# Reading a greasy groove with charged edges: a minibinder against a dipeptide transporter

What does a small protein need in order to hold a surface that is oily in the middle and charged around it? The target is an ABC-type dipeptide transporter from Enterobacteriaceae, and the chain shown may be one domain of it. The chosen site offers Phe13, Met17, Ile82, Ala85, Leu86 and Val93 as greasy surface, while Arg57, Arg77, Arg79 and Arg89 bring positive charge. A binder must cover the first group without burying charge badly, and must find partners for the polar groups it covers.

Structures and outcomes alike are computed, not measured: every effect on binding reported here rests on a computational prediction, not on an experiment.

Target: MRRVRGADLAMIFQEPMTSLNPVFTIGEQIAESLRLHQGLGREEALRAAKRMLDQVRIPQAEEMLSRYPHQLSGGMRTRVMIAMALSCRPAGVDSR

Starting binder: PMSLAEFLEIVVRQIARQLASSAGVSESDVSLKIEADEEGSIIISLTVTKKRKKGEMIVRIKGPISTLEEVRDVYLEIADRLEAFLNQ

The two are predicted to dock like this:
């Protein structure tokens, strides 16, 4: 979606953008967001999910991919939420 | 596409909610205001009260932000400073 009014986008992203679903692993959720918002394939999305966790300075990002939200400290959960938000790419912000 | 200010507000609000909840702080004790000044800078004002102590955080982002790395660094700064206050 290249052009969306701010109110419409806020309704779409108001909760899911940073919410963590307790029944899915961290890797599954970030990869799904990348597939949805950036059109990545499944394996590419998983690799990108690891890179995003690295970018928010989560140690041992590979192991984090297989963890569930309840296994995270509050600080790690917050960093994962930041990674989730960044996977949506706000308009006008260049990536990479 | 959502404007940068709208995106920042949503994400910063969720960061504050998550950290406050983890520290047992009510959402009513968290105040967030995002403004733009005449120069186009974005000012994020976050106030948190825990056990009668008030923490105030003001982050100024000189615009324009043009990269995801800049956005990431803003979020990480806010999260780090808020966590440090809540762990006092």
């Amino acid at each position: 979606m290249r052009r969306v009014r701010g109110a419409d986008l806020a309704m779409i992203f108001q909760e899911p953008m940073t919410s963590l679903n307790p029944v899915f692993t961290i890797g599954e959720q970030i990869a799904e967001s990348l597939r949805l918002h950036q059109g990545l394939g499944r394996e590419e999305a998983l690799r990108a999910a690891k890179r995003m966790l690295d970018q928010v300075r989560i140690p041992q990002a590979e192991e984090m991919l297989s963890r569930y939200p309840h296994q995270l400290s509050g600080g790690m959960r917050t960093r994962v939420m930041i990674a989730m938000a960044l996977s949506c790419r706000p308009a006008g912000v260049d990536s990479r | 596409p959502m404007s940068l200010a709208e995106f920042l507000e949503i994400v910063v609000r969720q960061i504050a909610r998550q950290l406050a909840s983890s520290a047992g702080v009510s959402e009513s004790d968290v105040s967030l205001k995002i403004e733009a000044d005449e120069e186009g800078s974005i000012i994020i004002s976050l106030t948190v009260t825990k056990k009668r102590k008030k923490g105030e955080m003001i982050v100024r982002i000189k615009g324009p932000i043009s990269t995801l790395e800049e956005v990431r660094d803003v979020y990480l700064e806010i999260a780090d400073r808020l966590e440090a206050f809540l762990n006092q």

The starting minibinder has 88 residues and meets the site mainly with two helices. Helix 1 lays Phe7, Ile10, Val11 and Ile15 against the target; helix 2 adds Leu68, Val71, Tyr75 and Leu76, and its Asp80 forms a salt bridge with the target's Arg79.

Each round changes the current template, the best design so far. A favored round supplies the next template; otherwise the template stays.

## E27L and V71I

Q: Glu27 sits in a binder loop away from the target, and Val71 sits on helix 2 against the target's Leu86 and Val93. What happens when they become leucine and isoleucine?

A: The pair is favored by the calculation and becomes the template. Ile71 now packs on the target's Met11, Phe13 and Leu86, whereas Leu27, like Glu27, has no steady contact. A longer greasy side chain plausibly suits this oily patch, but the two changes arrive together, so the gain cannot be assigned to either.

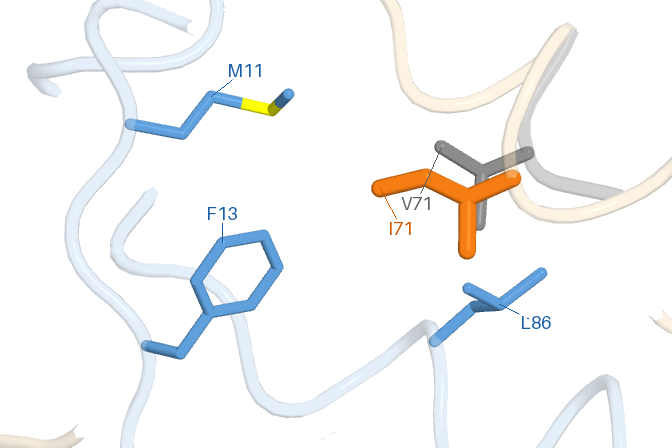
Close-up of V71I with the target's Met11, Phe13 and Leu86; the old side chain is gray, the new one orange and the target's residues blue. Throughout, dashed lines are the polar contacts of just the one model drawn; some don't hold up in repeat predictions, and the text doesn't count them.

## E69T and I71P

Q: Near the start of helix 2, Glu69 packs on the target's Arg96, and Ile71 holds the greasy patch just described. What if they become threonine and proline?

A: This round is strongly disfavored by the calculation, and the template stays. Contact is not absent: Pro71 packs on the target's Met52, Gln55, Val56 and Leu86, and Thr69 on Arg89. But the pose shifts, and the binder's Ile15 loses Thr78. Proline tends to disturb helices, which may be part of the trouble, though the round does not separate it from the loss of Glu69.

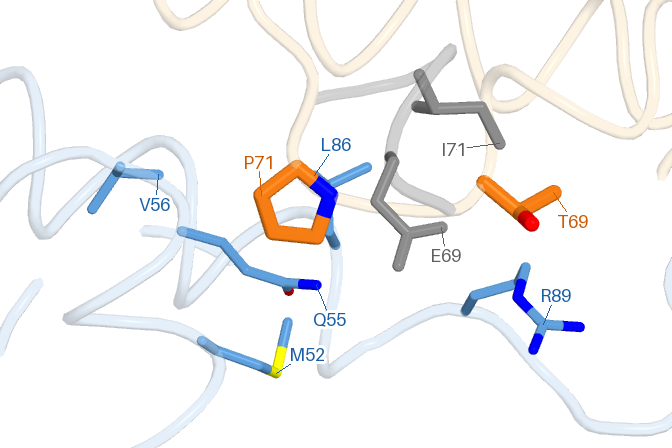
Close-up of I71P and E69T with the target's Met52, Gln55, Val56, Leu86 and Arg89.

## M2R and A79M

Q: Met2, in the loop before helix 1, packs on the target's Phe13, Glu15 and Pro16, and its backbone hydrogen-bonds with the backbone of Phe13. Ala79, on helix 2, only grazes Thr78. What do arginine at 2 and methionine at 79 do?

A: The calculation disfavors the pair heavily, so the template is unchanged. The model gives no trustworthy placement for the altered binder, and so no new contacts to read. One possible reason is that Arg2 puts a charge where a greasy side chain had met Phe13; the larger Met79 may matter just as much.

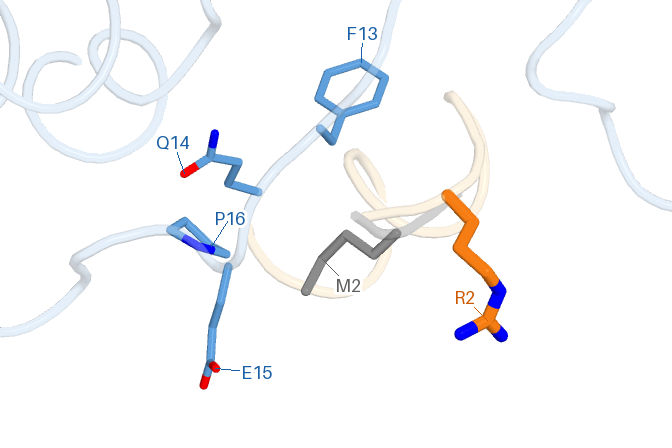
Close-up of M2R with the target's Phe13, Gln14, Glu15 and Pro16.

## P1S and I71A

Q: Pro1 lightly touches the target's Ile12 and Phe13, while Ile71 packs on Met11, Phe13 and Leu86. What if the first becomes serine and the second alanine?

A: Again the verdict is strongly disfavored, and the template is kept. Neither Ser1 nor Ala71 has a steady contact with the target, and the pose moves. Alanine is probably too short to fill the space isoleucine occupied, although the loss of Pro1 is mixed into the same result.

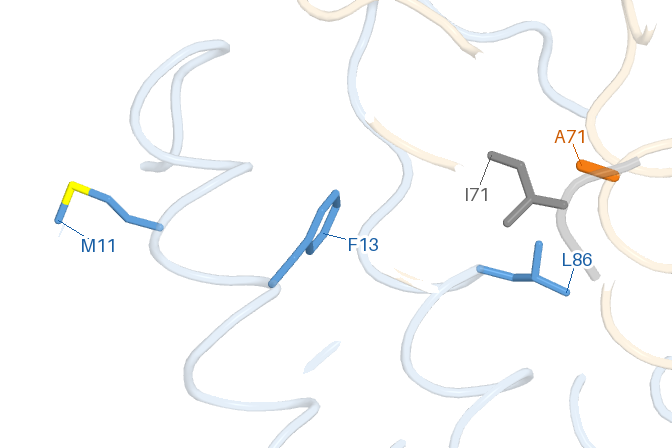
Close-up of I71A with the target's Met11, Phe13 and Leu86.

## L4I

Q: Leu4, at the beginning of helix 1, packs on the target's Phe13. Does it matter if the same number of carbons is branched differently, as isoleucine?

A: Hardly: the change is neither favored nor disfavored by the calculation, and the template stays. The contacts do change, since Ile4 leaves Phe13 and only brushes Asp94 as the pose shifts. They do not explain why the result is level; perhaps this contact contributes little.

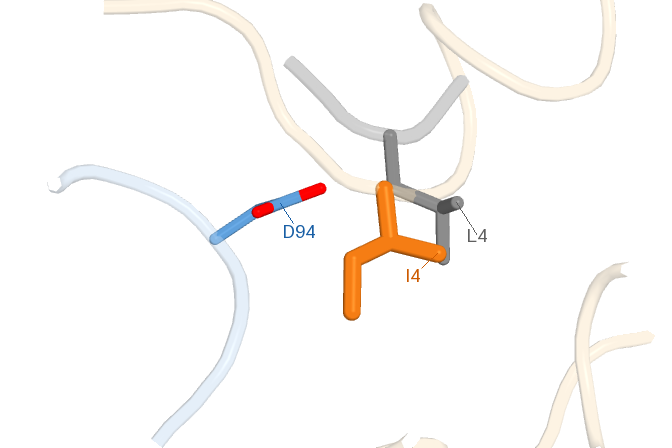
Close-up of L4I with the target's Asp94.

## L76F and E83F

Q: On helix 2, Leu76 packs on the target's Val56, Arg57 and Arg79, and Glu83 skims Gly75 further along. What if both become phenylalanine?

A: The two together are strongly disfavored by the calculation, leaving the template as it was. No reliable pose emerges, so the new rings cannot be assigned any contacts. Phenylalanine is bulkier than leucine and may not fit at 76, but the round cannot say which of the two rings does the harm.

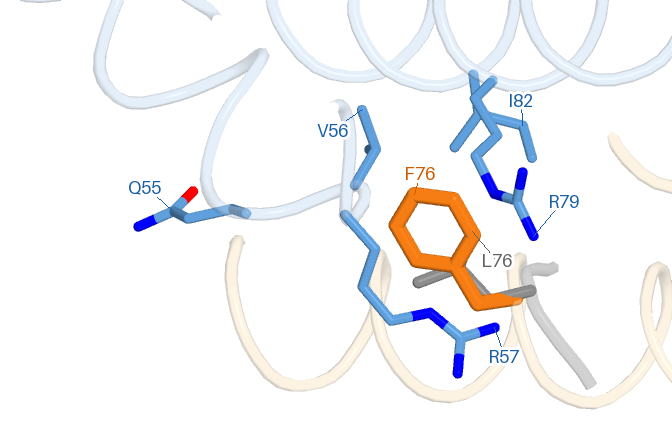
Close-up of L76F with the target's Gln55, Val56, Arg57, Arg79 and Ile82.

## S3T and Q14A

Q: Ser3 grazes the target's Phe13 from the loop. The binder's Gln14, on helix 1, packs on the target's Thr18 and Met81. What follows from threonine at 3 and alanine at 14?

A: The calculation favors this pair, which becomes the new template. The contact partners are the same as before: Thr3 still grazes Phe13, and Ala14 still packs on Thr18 and Met81. A small, nonpolar side chain may sit more easily against Met81 than a long polar one, but the credit is shared with Thr3.

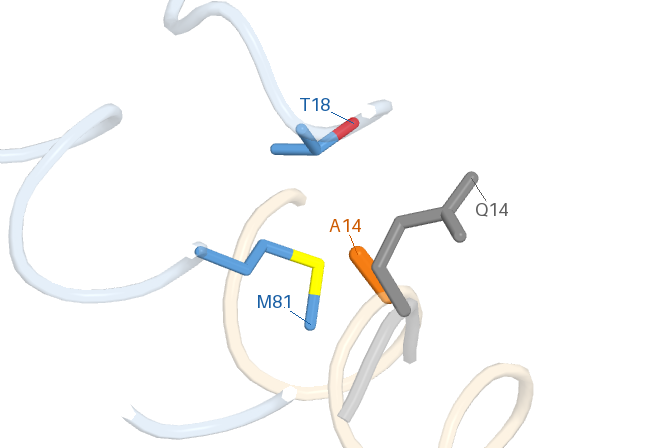
Close-up of Q14A with the target's Thr18 and Met81.

## M2R and T3K

Q: In the new template Met2 still packs around the target's Phe13 and hydrogen-bonds to it through the backbone, with Thr3 alongside. What if this loop receives two positive charges, Arg2 and Lys3?

A: The pair is disfavored by the calculation, and the template holds. Neither new side chain keeps a steady contact, Met2's packing and backbone hydrogen bond are gone, and Ile71 loses Met11. Charged side chains are likely a poor replacement for methionine beside Phe13, though Arg2 and Lys3 are not tested apart here.

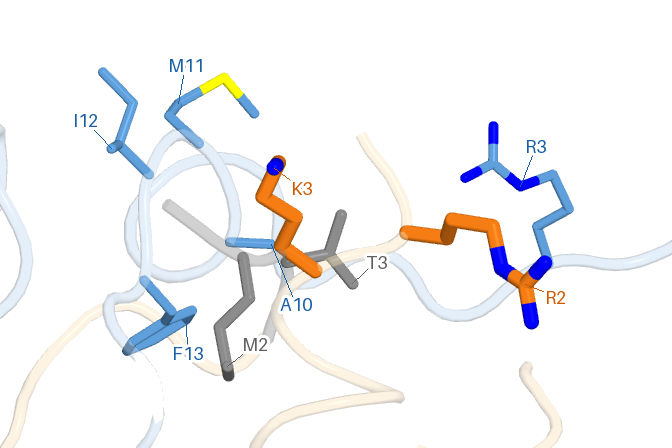
Close-up of M2R and T3K with the target's Arg3, Ala10, Met11, Ile12 and Phe13.

## R17I and R72K

Q: Arg17, on helix 1, just touches the target's Thr18. Arg72, on helix 2, packs on Gln55, Val56 and Leu86. What if 17 loses its charge as isoleucine and 72 keeps its charge as lysine?

A: The result is strongly disfavored by the calculation, and the template does not move. Ile17 has no steady contact, and Lys72 keeps Gln55 and Leu86 but not Val56. As the pose shifts, Met2 lets go of Phe13 and Pro16, yet Phe7 gains Pro90, Leu68 gains Val93, and Ser66 gains a backbone hydrogen bond with Asp94. With losses and gains side by side, the contacts do not account for so large a drop.

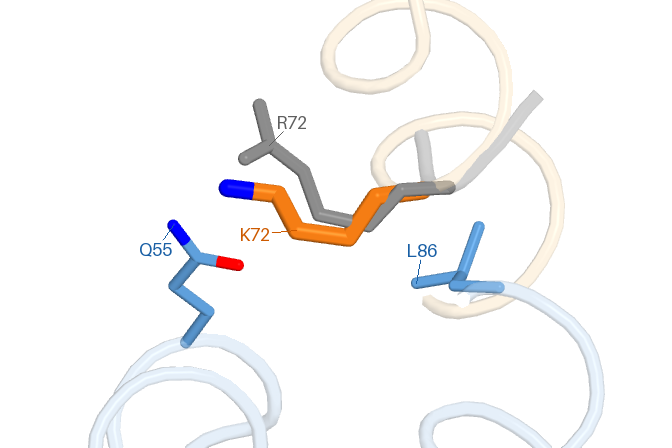
Close-up of R72K with the target's Gln55 and Leu86.

## T3N and S22T

Q: Thr3 grazes the target's Phe13, and Ser22, at the far end of helix 1, grazes Gly74. What do asparagine and a slightly larger threonine do there?

A: The pair is disfavored by the calculation, so the template remains. Thr22 actually packs on Gly74, while Asn3 has no steady contact. The pose shifts: Met2 swaps its backbone hydrogen bond from Phe13 to Ala91 and loses its packing on Phe13 and Glu15, while Pro1 gains Ala91 and Phe7 gains Pro90. This exchange does not by itself explain the result.

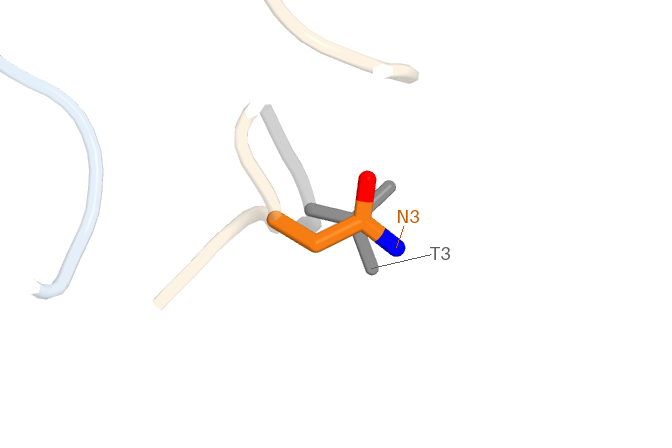
Close-up of T3N, with no target residue close enough to be drawn.

## E9D and R72I

Q: Glu9 is on helix 1 without steady target contact, and Arg72 again packs on the target's Gln55, Val56 and Leu86. What if 9 becomes the shorter aspartate and 72 a greasy isoleucine?

A: The calculation strongly disfavors the combination, and the template is retained. The model no longer settles on a dependable pose. Isoleucine is shorter than arginine and has nothing polar to offer beside Gln55, which may hurt, but Asp9 changes at the same time.

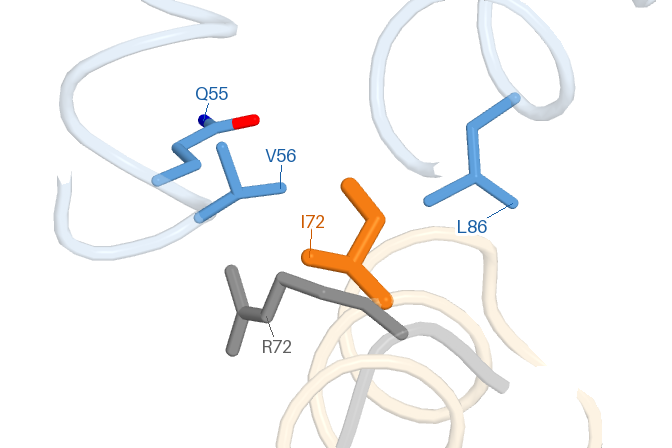
Close-up of R72I with the target's Gln55, Val56 and Leu86.

## F7H

Q: Phe7, on helix 1, packs on the target's Phe13, Pro16 and Ala85. What if its ring is exchanged for histidine's smaller, more polar one?

A: This change is strongly favored by the calculation, and His7 enters the template. It packs on Met17, Ala85 and Pro90, and its side chain hydrogen-bonds to the backbone of Ala85 and Cys88. The pose shifts too, with Met2 now on Met17 and its backbone hydrogen-bonded to that of Ala91. Since this is the only change, the gain belongs to it; a likely reason is that histidine keeps a flat ring for packing while adding polar groups that phenylalanine lacks.

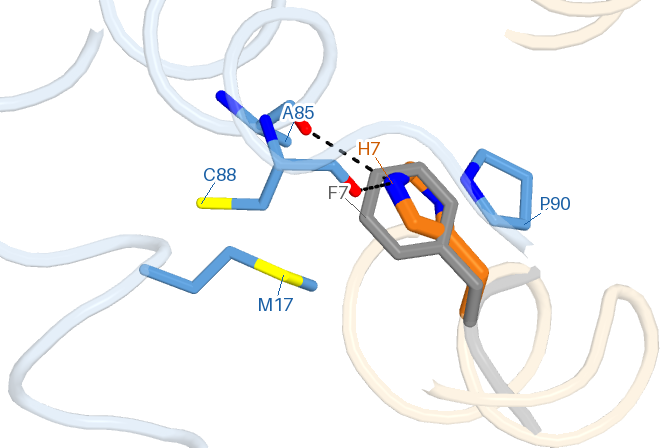
Close-up of F7H with the target's Met17, Ala85, Cys88 and Pro90.

## S31A and E35A

Q: Ser31 and Glu35 lie on strand 1, without steady contact with the target. What happens if both are cut back to alanine?

A: The calculation is indifferent, and the template stays. Neither position has a steady target contact before or after, which fits the lack of effect.

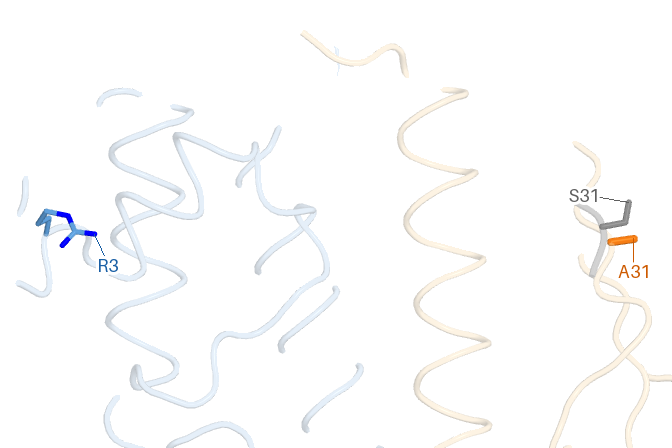
Close-up of S31A with the target's Arg3.

## E83S

Q: Glu83, late on helix 2, barely reaches the target's Gly75. Does replacing it with a small, uncharged serine matter?

A: The change is neither favored nor disfavored by the calculation, and Glu83 stays in the template. Ser83 loses even that light touch, so the charge at this edge seems to do little for the predicted interface.

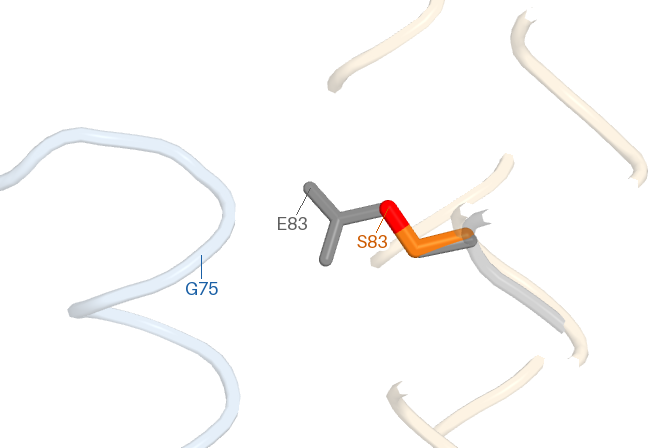
Close-up of E83S with the target's Gly75.

## R13E and I71L

Q: The binder's Arg13, on helix 1, has no steady target contact. Ile71 now packs on the target's Leu86, Pro90 and Val93. What if 13 reverses its charge as glutamate and 71 becomes leucine?

A: The calculation again sees no real difference, and the template is kept. Leu71 holds Leu86 and Pro90 but gives up Val93, while Glu13 remains without steady contact. Leucine is as greasy as isoleucine and of the same size, which may be why the exchange is tolerated.

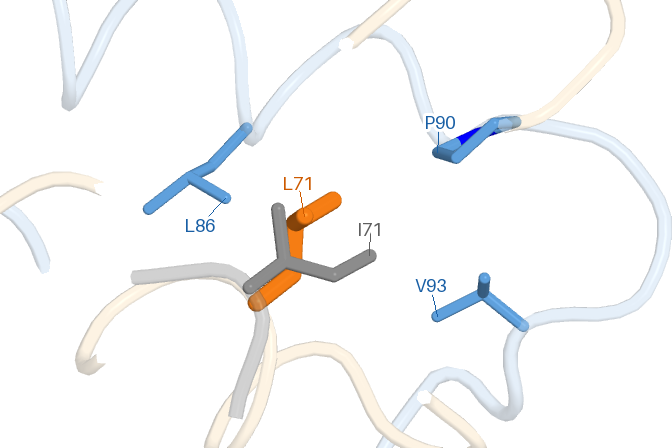
Close-up of I71L with the target's Leu86, Pro90 and Val93.

## E6R and Q18P

Q: Glu6 has no steady target contact in this template. Gln18, well inside helix 1, packs on the target's Arg77, Thr78 and Met81. What do arginine at 6 and proline at 18 bring?

A: The pair is strongly disfavored by the calculation, so the template survives. Pro18 keeps only Arg77, and nearby contacts go as well: His7 loses Met17 and Leu19 loses Thr78. Proline within a helix probably disturbs its shape, though Arg6 is part of the same round.

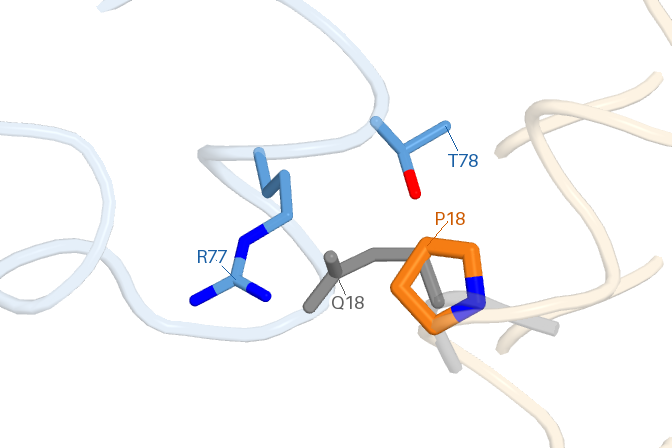
Close-up of Q18P with the target's Arg77 and Thr78.

## The design that remains

The last template is therefore the best design: the starting binder with S3T, F7H, Q14A, E27L and V71I. Taken together, these are strongly favored over the start by the calculation.

Final binder: PMTLAEHLEIVVRAIARQLASSAGVSLSDVSLKIEADEEGSIIISLTVTKKRKKGEMIVRIKGPISTLEEIRDVYLEIADRLEAFLNQ

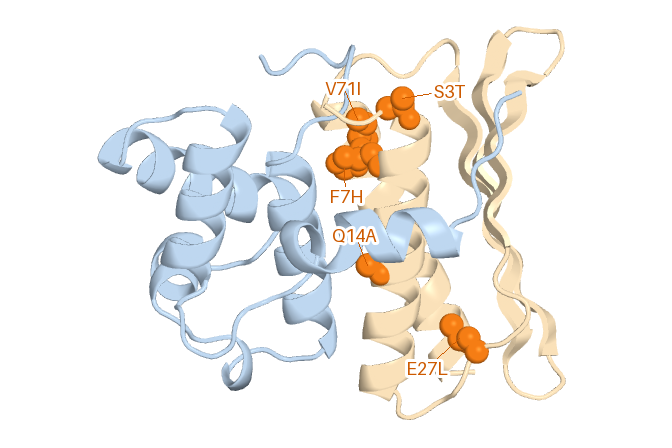
The whole final complex, with the target pale blue, the binder pale orange and the side chains that differ from the start shown as orange spheres.

## What this target wants from a binder

The predictions favor a greasy core on two helices with a few well-placed polar groups. Position 7 gives the clearest lesson, because it was changed alone: an aromatic ring that can also hydrogen-bond, as histidine does to the backbone of Ala85 and Cys88, is preferred to phenylalanine.

Position 71 wants a mid-sized greasy side chain against Leu86. Isoleucine and leucine fare alike, while alanine and proline appear only in disfavored rounds, each with a partner change. Position 14 seems content with small alanine beside Thr18 and Met81, though that gain is shared with Thr3.

At position 2, methionine is the safer choice, since arginine is disfavored in both of its pairings. At 72, arginine beside Gln55 and Leu86 is best left alone: lysine and isoleucine both fall in strongly disfavored pairs. Leu76, against Val56 and Arg57, is also worth keeping, on the thinner evidence of one paired round.

What the predictions advise against, then, is proline within the helices, extra positive charge in the first loop, and bulk added at 76, though each of these was only ever tried alongside another change. Positions 4, 31, 35 and 83 tolerate the modest changes tried there, so they may offer room for other needs, with the caution that phenylalanine at 83 was part of a disfavored pair. All of this is what the model prefers; whether the binder holds the real transporter is still unknown.